Nanobody substitutions against a putative endonuclease

The target was a putative endonuclease from Flavobacteriaceae.

Target sequence: MHFLYIIYSAKADKYYTGESNDVPARIKLHNSHRFLKAFTKAASDWKIKLIFKCENKTDAVFLERYIKRMKSRKFIQKIIERPDILEEILSTR

Starting nanobody, numbered sequentially along the chain: DVQLVESGGGLVQPGGSLRLSCAASGFTTNNYVMGWFRQAPGKEREFIGAIFWSDGTTYYAVSEKGRFTISRDNSKNTLYLQMNSLRPEDTAVYYCAARRGRSSRVDPEGYPYWGQGTLVTVSS

In silico complex, binder last:
């Protein structure tokens, strides 16, 4: 099983999208800055906003890339409000 | 339609254990997520954790610190919350909640279905 996740930092006022097979562990790594070049090292208060379960890693990676290409805070906020958008994206790719 | 009913709340001493249940009905598939929240007096509802019903995958709030375990009995359509090493700070009304699909939220607004809540009091 693989997950798409969206996290938010109130201190940085920023969203970040990623994928993982263990989201709680991945968030701990972001908050401890174990990813030396990661966008998320700008803050240490990252909290989960959404976890979406994918059938496989390929789907999670696809959604992550799709969301990152959009470069849209409003799109991320819309996904959080209506996560069914992620299912629609997968079904129509 | 979807109904959720919590049970198992009550008075327990510090250090004690308690298991909460949430009976669910009205789902026509297993493609849904159930979660536990709690609300202490004067505070907002706090996410505890969730389970993806299709395969039993669980996920917990970081602050939970391993004292709470979420499980299910698929044959009874019942969600459980096992709470160990209870402290007075765990005193709250505990709610189960549900949403269709395969995404989990940590905010109450993300869940359209709620139980009535069950009170847990941890006090000597």
């Amino acid at each position: 099983m693989h997950f798409l996740y969206i996290i938010y930092s109130a201190k940085a006022d920023k969203y970040y999208t990623g994928e993982s097979n263990d989201v709680p562990a991945r968030i701990k790594l972001h908050n401890s800055h174990r990813f030396l070049k990661a966008f998320t090292k700008a803050a240490s208060d990252w909290k989960i906003k959404l976890i979406f379960k994918c059938e496989n890693k390929t789907d999670a990676v696809f959604l992550e890339r799709y969301i990152k290409r959009m470069k849209s805070r409003k799109f991320i906020q819309k996904i959080i409000e209506r996560p069914d958008i992620l299912e629609e994206i997968l079904s129509t790719r | 339609d979807v109904q959720l009913v919590e049970s198992g709340g009550g008075l327990v001493q510090p250090g004690g254990s308690l298991r909460l249940s949430c009976a669910a009905s009205g789902f026509t598939t297993n493609n849904y997520v159930m979660g536990w929240f709690r609300q202490a007096p004067g505070k907002e509802r706090e996410f505890i954790g969730a389970i993806f019903w299709s395969d039993g995958t669980t996920y917990y709030a970081v602050s939970e610190k391993g004292r709470f375990t979420i499980s299910r009995d698929n044959s009874k359509n019942t969600l459980y919350l096992q709470m160990n090493s209870l402290r007075p700070e765990d005193t709250a009304v505990y709610y189960c909640a549900a949403r269709r699909g395969r995404s989990s939220r940590v905010d109450p607004e993300g869940y359209p279905y709620w139980g009535q809540g069950t009170l847990v009091t941890v006090s000597s």

All structures and binding outcomes here were computed, not measured.

The first step changed the binder's Arg99 and Arg105, both in CDR3, to Val. Arg99 had grazed target Pro83, while Arg105 lay against Leu50 and hydrogen-bonded to the Ile80 backbone. The predicted outcome was essentially no change, so the start remained the running best. Val99 made no lasting contact, Val105 kept target Leu50, and binder Val106 gained a backbone hydrogen bond with target Lys49, perhaps offsetting the losses.

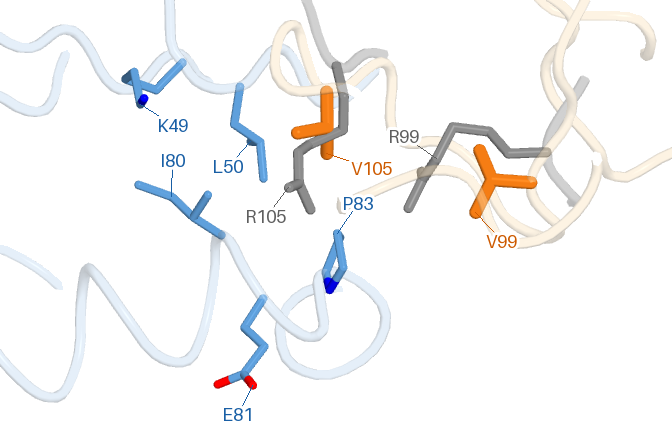
Arg105 to Val and Arg99 to Val near target Leu50, Ile80 and Pro83, with old side chains gray, new ones orange and target residues blue. The close-ups each come from a single predicted structure, whose polar contacts are dashed; the description keeps to bonds found in a majority of the models.

Next came Ser103 to Glu in CDR3, where the serine touched target Leu50, Phe52 and Pro83. Predicted binding declined, and Ser stayed. The variant could not be placed reliably, but a larger, charged residue probably suited those nonpolar neighbors poorly.

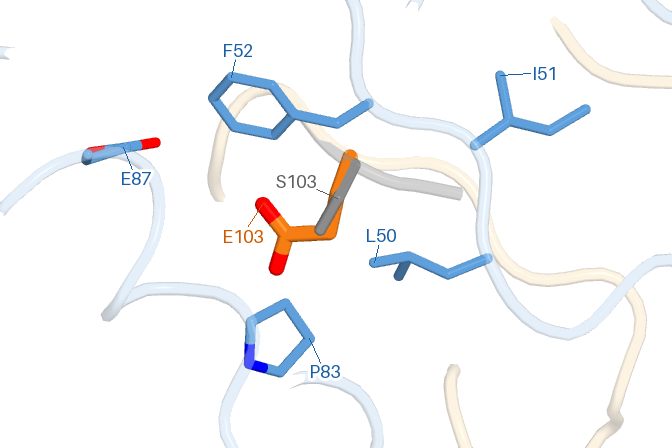
Ser103 to Glu near target Leu50, Phe52 and Pro83.

In CDR2, Phe52 to Gly was paired with Tyr59 to Phe. The binder's Phe52 had rested on target Phe3 and Lys53, and its Tyr59 on Pro24, Ile48 and Ile51. Modelled binding moved sharply downward, and the pair was dropped. No dependable pose emerged. Losing the ring at 52 was a plausible cause, though the two effects were not separated.

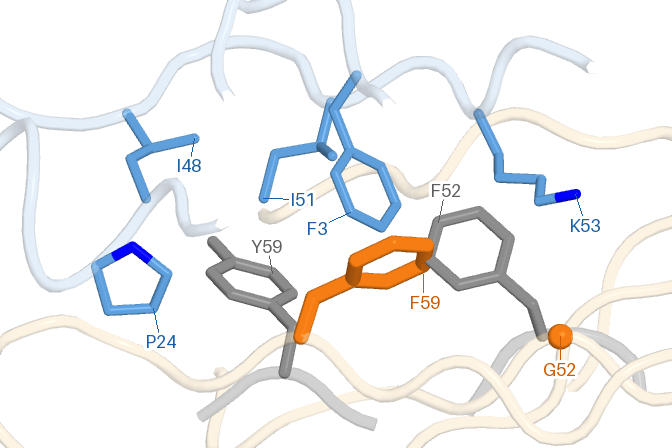
Phe52 to Gly and Tyr59 to Phe near target Phe3, Ile48 and Lys53.

Binder Phe52 to Leu then altered the contact with target Phe3 and Lys53 alone. This variant was expected to bind far less avidly than the running best and was set aside. Its placement was uncertain, but the result suggested that hydrophobicity could not substitute for a flat aromatic ring.

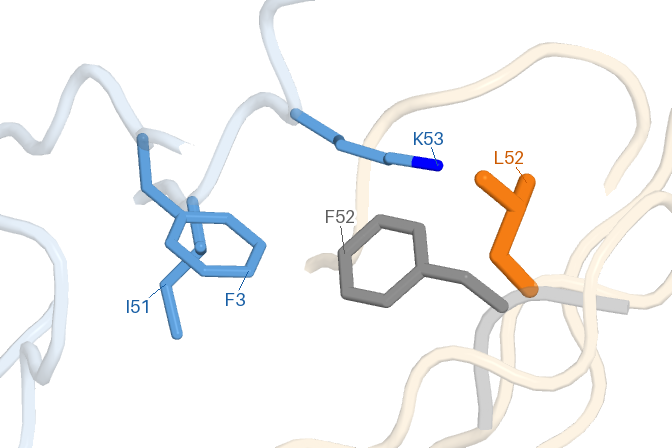
Phe52 to Leu beside target Phe3, Ile51 and Lys53.

Arg102 to Glu reversed a CDR3 charge. The arginine had contacted target Phe52, Lys53 and Glu87, hydrogen-bonded to the Lys53 backbone and formed a salt bridge with Glu55. The variant was predicted to be about equally effective and was not adopted. Glu102 kept the backbone pairing with target Lys53 and formed a salt bridge to it, apparently trading one charged partner for another.

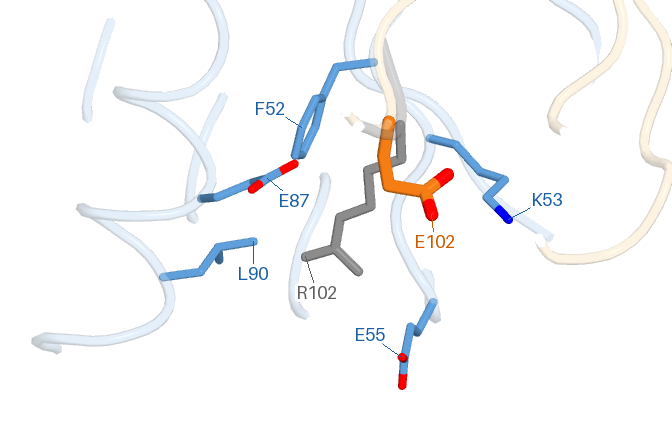
Arg102 to Glu among target Lys53, Glu55 and Glu87.

Asp55 to Ile replaced the CDR2 residue that formed a salt bridge with target Lys53. Computed affinity was about unchanged, and Asp stayed. Ile55 lay against target Met1, Phe3 and Lys53, so nonpolar contact may have compensated for the lost charge pair.

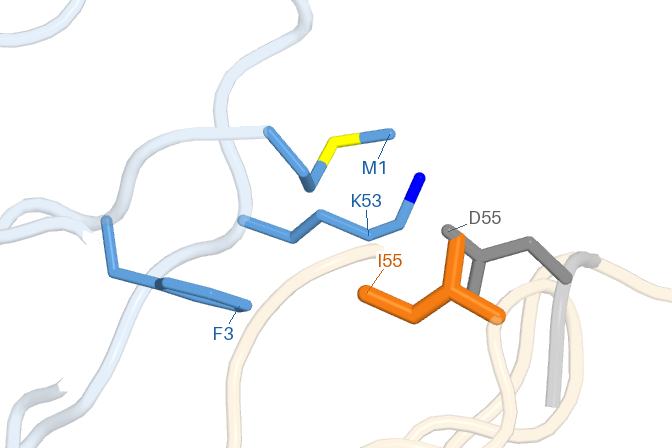
Asp55 to Ile beside target Met1, Phe3 and Lys53.

Asp55 to Gln came with Ser103 to Tyr, changing both the partner of target Lys53 and the small residue beside Leu50, Phe52 and Pro83. The predicted outcome was a loss, and neither was kept. With no trustworthy pose, crowding by the tyrosine and loss of the salt bridge both remained possible causes.

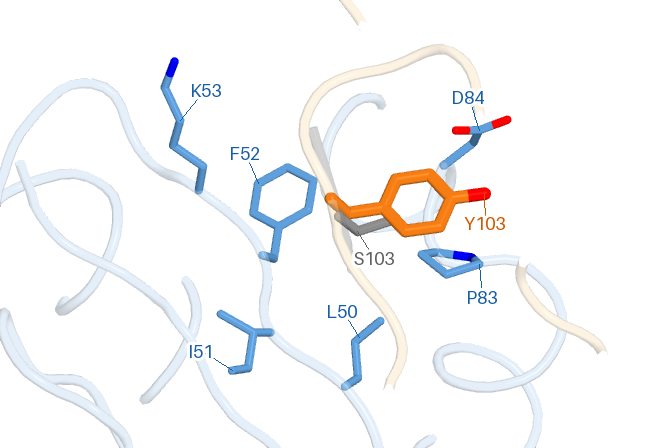
Ser103 to Tyr near target Leu50, Phe52 and Pro83.

Asp55 to Leu also removed the binder's salt bridge to target Lys53. Modelled binding declined steeply, leaving the running best in place. No reliable structure resulted, and the contacts did not explain why Leu fared so differently from Ile.

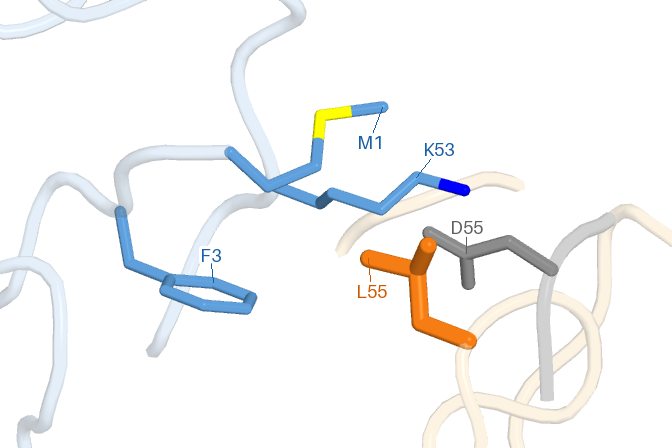
Asp55 to Leu beside target Met1, Phe3 and Lys53.

Arg102 to Thr shortened the CDR3 side chain that reached target Phe52, Lys53, Glu55 and Glu87. Predicted binding moved downward, so Arg remained. The pose was unresolved, but Thr probably lacked the reach and charge that let both Arg and Glu form salt bridges.

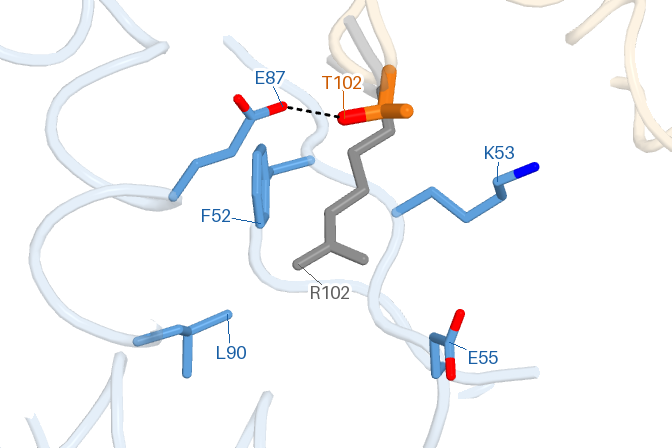
Arg102 to Thr among target Lys53, Glu55 and Glu87.

Asp107 to Thr changed a CDR3 residue that only brushed target Lys49. The variant was expected to bind less avidly and was discarded. It had no well-defined pose, though the acid may have supplied a useful attraction to the lysine.

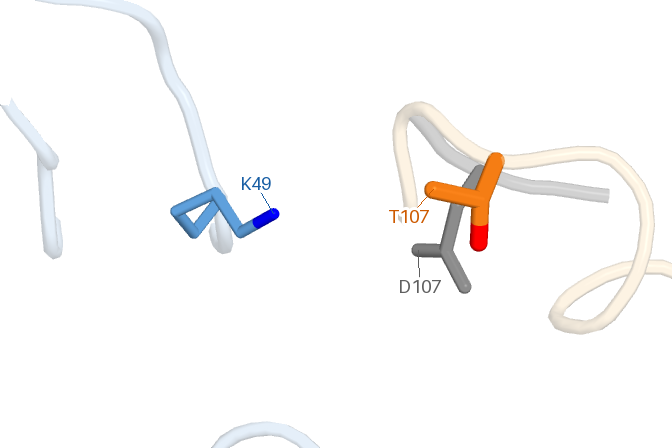
Asp107 to Thr beside target Lys49.

Tyr59 to Glu and Arg105 to Glu were made together in the binder. The tyrosine had covered target Pro24, Ile48 and Ile51, and the arginine had met Leu50 and Ile80. The variant was a far weaker binder in the prediction and was not kept. It could not be positioned with confidence, but either acid might have been unwelcome on these nonpolar surfaces.

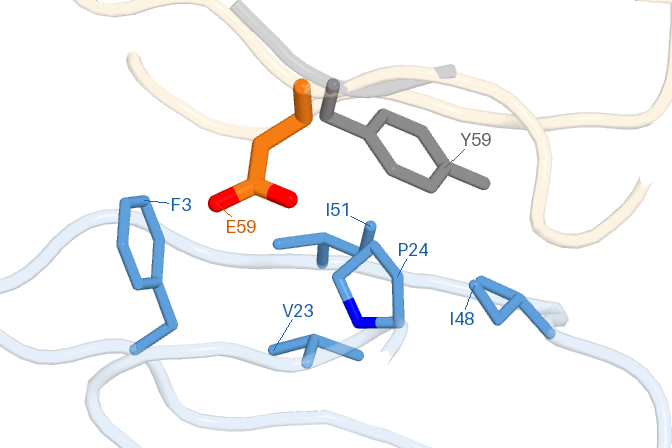
Tyr59 to Glu near target Pro24, Ile48 and Ile51.

Thr57 to Trp enlarged a CDR2 residue that scarcely reached target Phe3. Predicted affinity improved greatly, and this became the running best. Trp57 spread across target Met1, Phe3, Pro24 and Ile51, and binder Phe52 also reached Ile51. The broad indole probably covered hydrophobic surface that Thr had left exposed. Meanwhile, binder Arg102 switched its salt bridge from target Glu55 to Glu87.

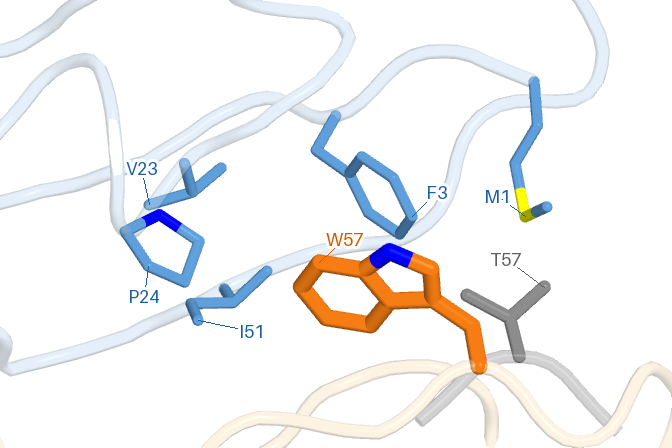
Thr57 to Trp among target Met1, Phe3, Pro24 and Ile51.

On that background, Arg105 to Leu replaced a CDR3 residue that lay against target Leu50 and Ile80 and hydrogen-bonded to the latter's backbone. The computed outcome was a large improvement, and Leu105 was carried forward with Trp57. The leucine contacted target Leu50, Ile80 and Pro83, while target Lys49 gained a backbone hydrogen bond with binder Val106 and a salt bridge with Asp107. Leu seemed to fill the nonpolar patch between strand and helix, where the shorter Val, in a different background, had reached only Leu50.

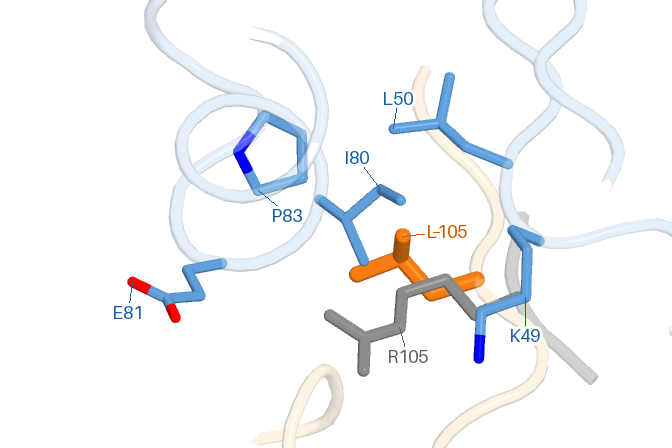
Arg105 to Leu among target Leu50, Ile80 and Pro83.

Val106 to Tyr followed in CDR3, where the valine touched target Ile48 and Lys49 and paired with the Lys49 backbone. Predicted binding declined, and Tyr was dropped. It retained only the Ile48 contact, and binder Leu105 lost target Ile80, suggesting that the bulky ring had displaced the loop.

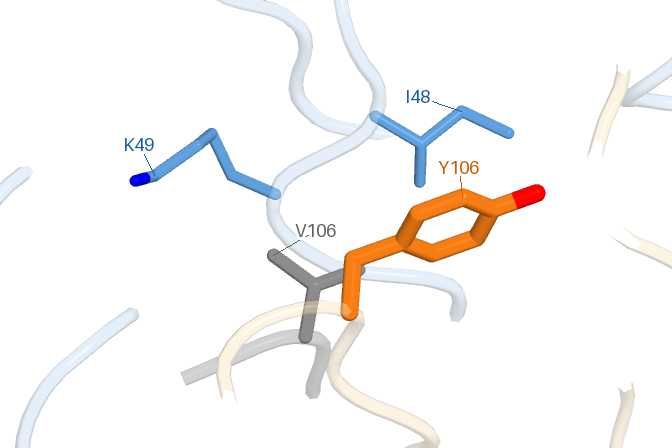
Val106 to Tyr beside target Ile48 and Lys49.

Ser104 to Asp changed the CDR3 residue whose backbone paired with target Ile51. Modelled binding moved far downward, so Ser stayed. That pairing survived, but the one between binder Val106 and target Lys49 disappeared. A larger, charged group may have fitted badly so close to the target strand.

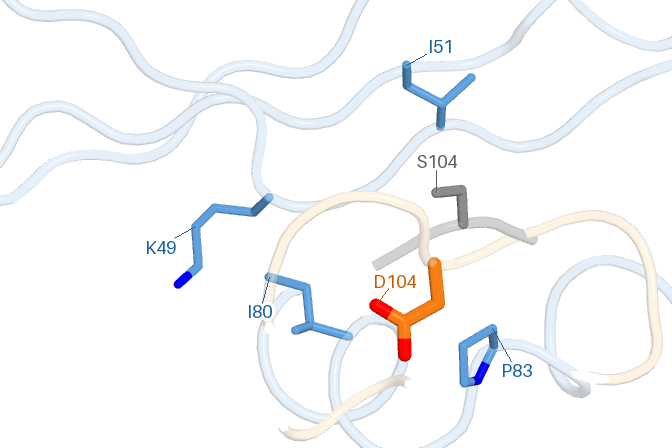
Ser104 to Asp near target Lys49, Ile51 and Ile80.

Tyr59 to Arg replaced the CDR2 ring now resting on target Ile48 and Ile51. The variant was expected to bind much less avidly and was rejected. Its contacts were uncertain, but a flexible, charged side chain was probably a poor match for the isoleucines.

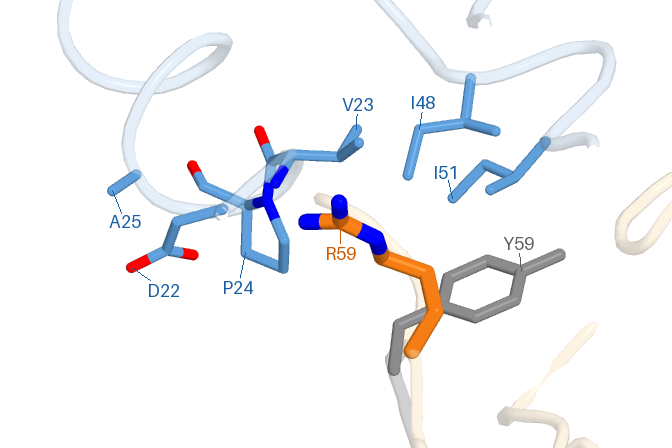
Tyr59 to Arg, laid onto the earlier design's pose, near target Pro24, Ile48 and Ile51.

Ser103 to Ala and Val106 to Thr shared a step in CDR3. The serine had touched target Pro83, and the valine Ile48 and Lys49. The variant was a stronger predicted binder and became the running best. Ala103 stayed on target Pro83, while Thr106 kept the Lys49 backbone pairing and added a hydrogen bond to the Ile48 backbone. The binder's framework Val62 also met Ile48. Thr offers a hydroxyl in a valine-like shape, which may have helped, but neither substitution was tested alone.

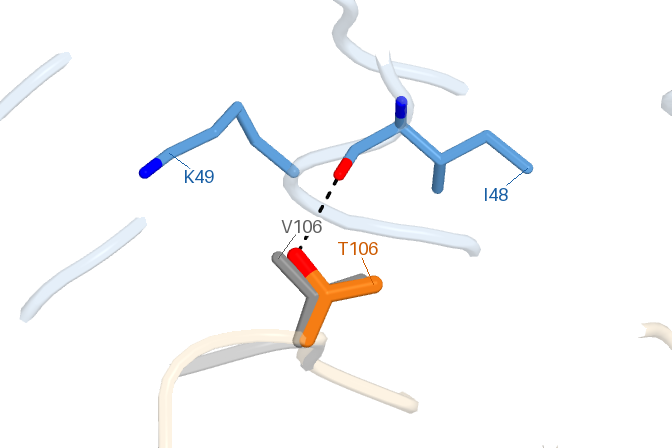
Val106 to Thr beside target Ile48 and Lys49.

Arg99 to Gly was combined with Ser104 to Asn in CDR3. The arginine by then leaned on target Pro83, and the serine still paired with Ile51. Computed affinity was greatly reduced, and the pair was dropped. No convincing pose was found. Asn may have crowded the site, as suspected for Asp, or Gly may have loosened the loop.

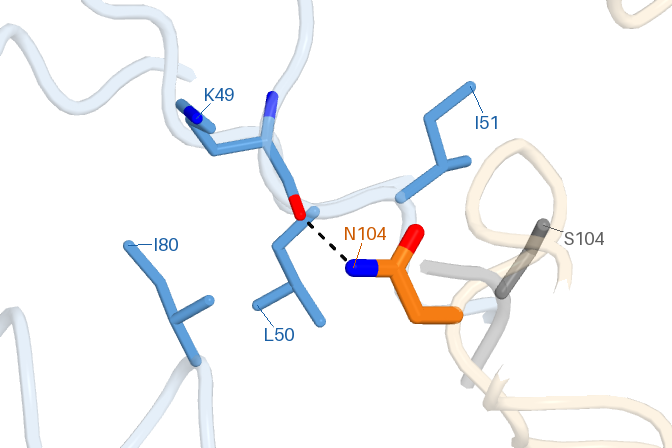
Ser104 to Asn near target Lys49, Leu50 and Ile51.

The best design overall carried Thr57 to Trp, Ser103 to Ala, Arg105 to Leu and Val106 to Thr. It had a confidently modelled interface and was predicted to bind far better than the start.

Final sequence: DVQLVESGGGLVQPGGSLRLSCAASGFTTNNYVMGWFRQAPGKEREFIGAIFWSDGWTYYAVSEKGRFTISRDNSKNTLYLQMNSLRPEDTAVYYCAARRGRASLTDPEGYPYWGQGTLVTVSS

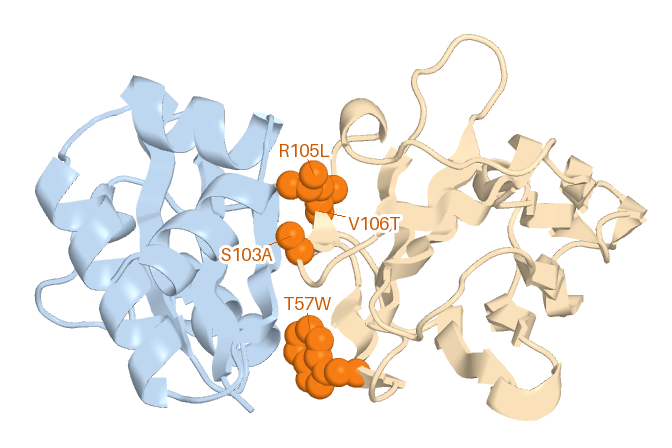
The whole final complex, with the target pale blue, the binder pale orange and side chains that differ from the start as orange spheres.

For this target, the predictions favored aromatic residues at binder positions 52, 57 and 59, covering the surface around target Phe3, Pro24, Ile48 and Ile51. They also favored a CDR3 whose backbone at 102, 104 and 106 paired with target Lys53, Ile51 and Lys49, with Leu at 105 reaching the patch of Leu50, Ile80 and Pro83. Its neighbors did best when compact: Ala103, Ser104 and Thr106. Binder Asp55, Arg102 and Asp107 supplied salt bridges, although Ile at 55 and Glu at 102 were tolerated.

The predictions disfavored losing the binder's rings at 52 or 59, placing acids at 103 or 104, and adding bulk at 106, as well as Leu at 55 and Thr at 102 or 107.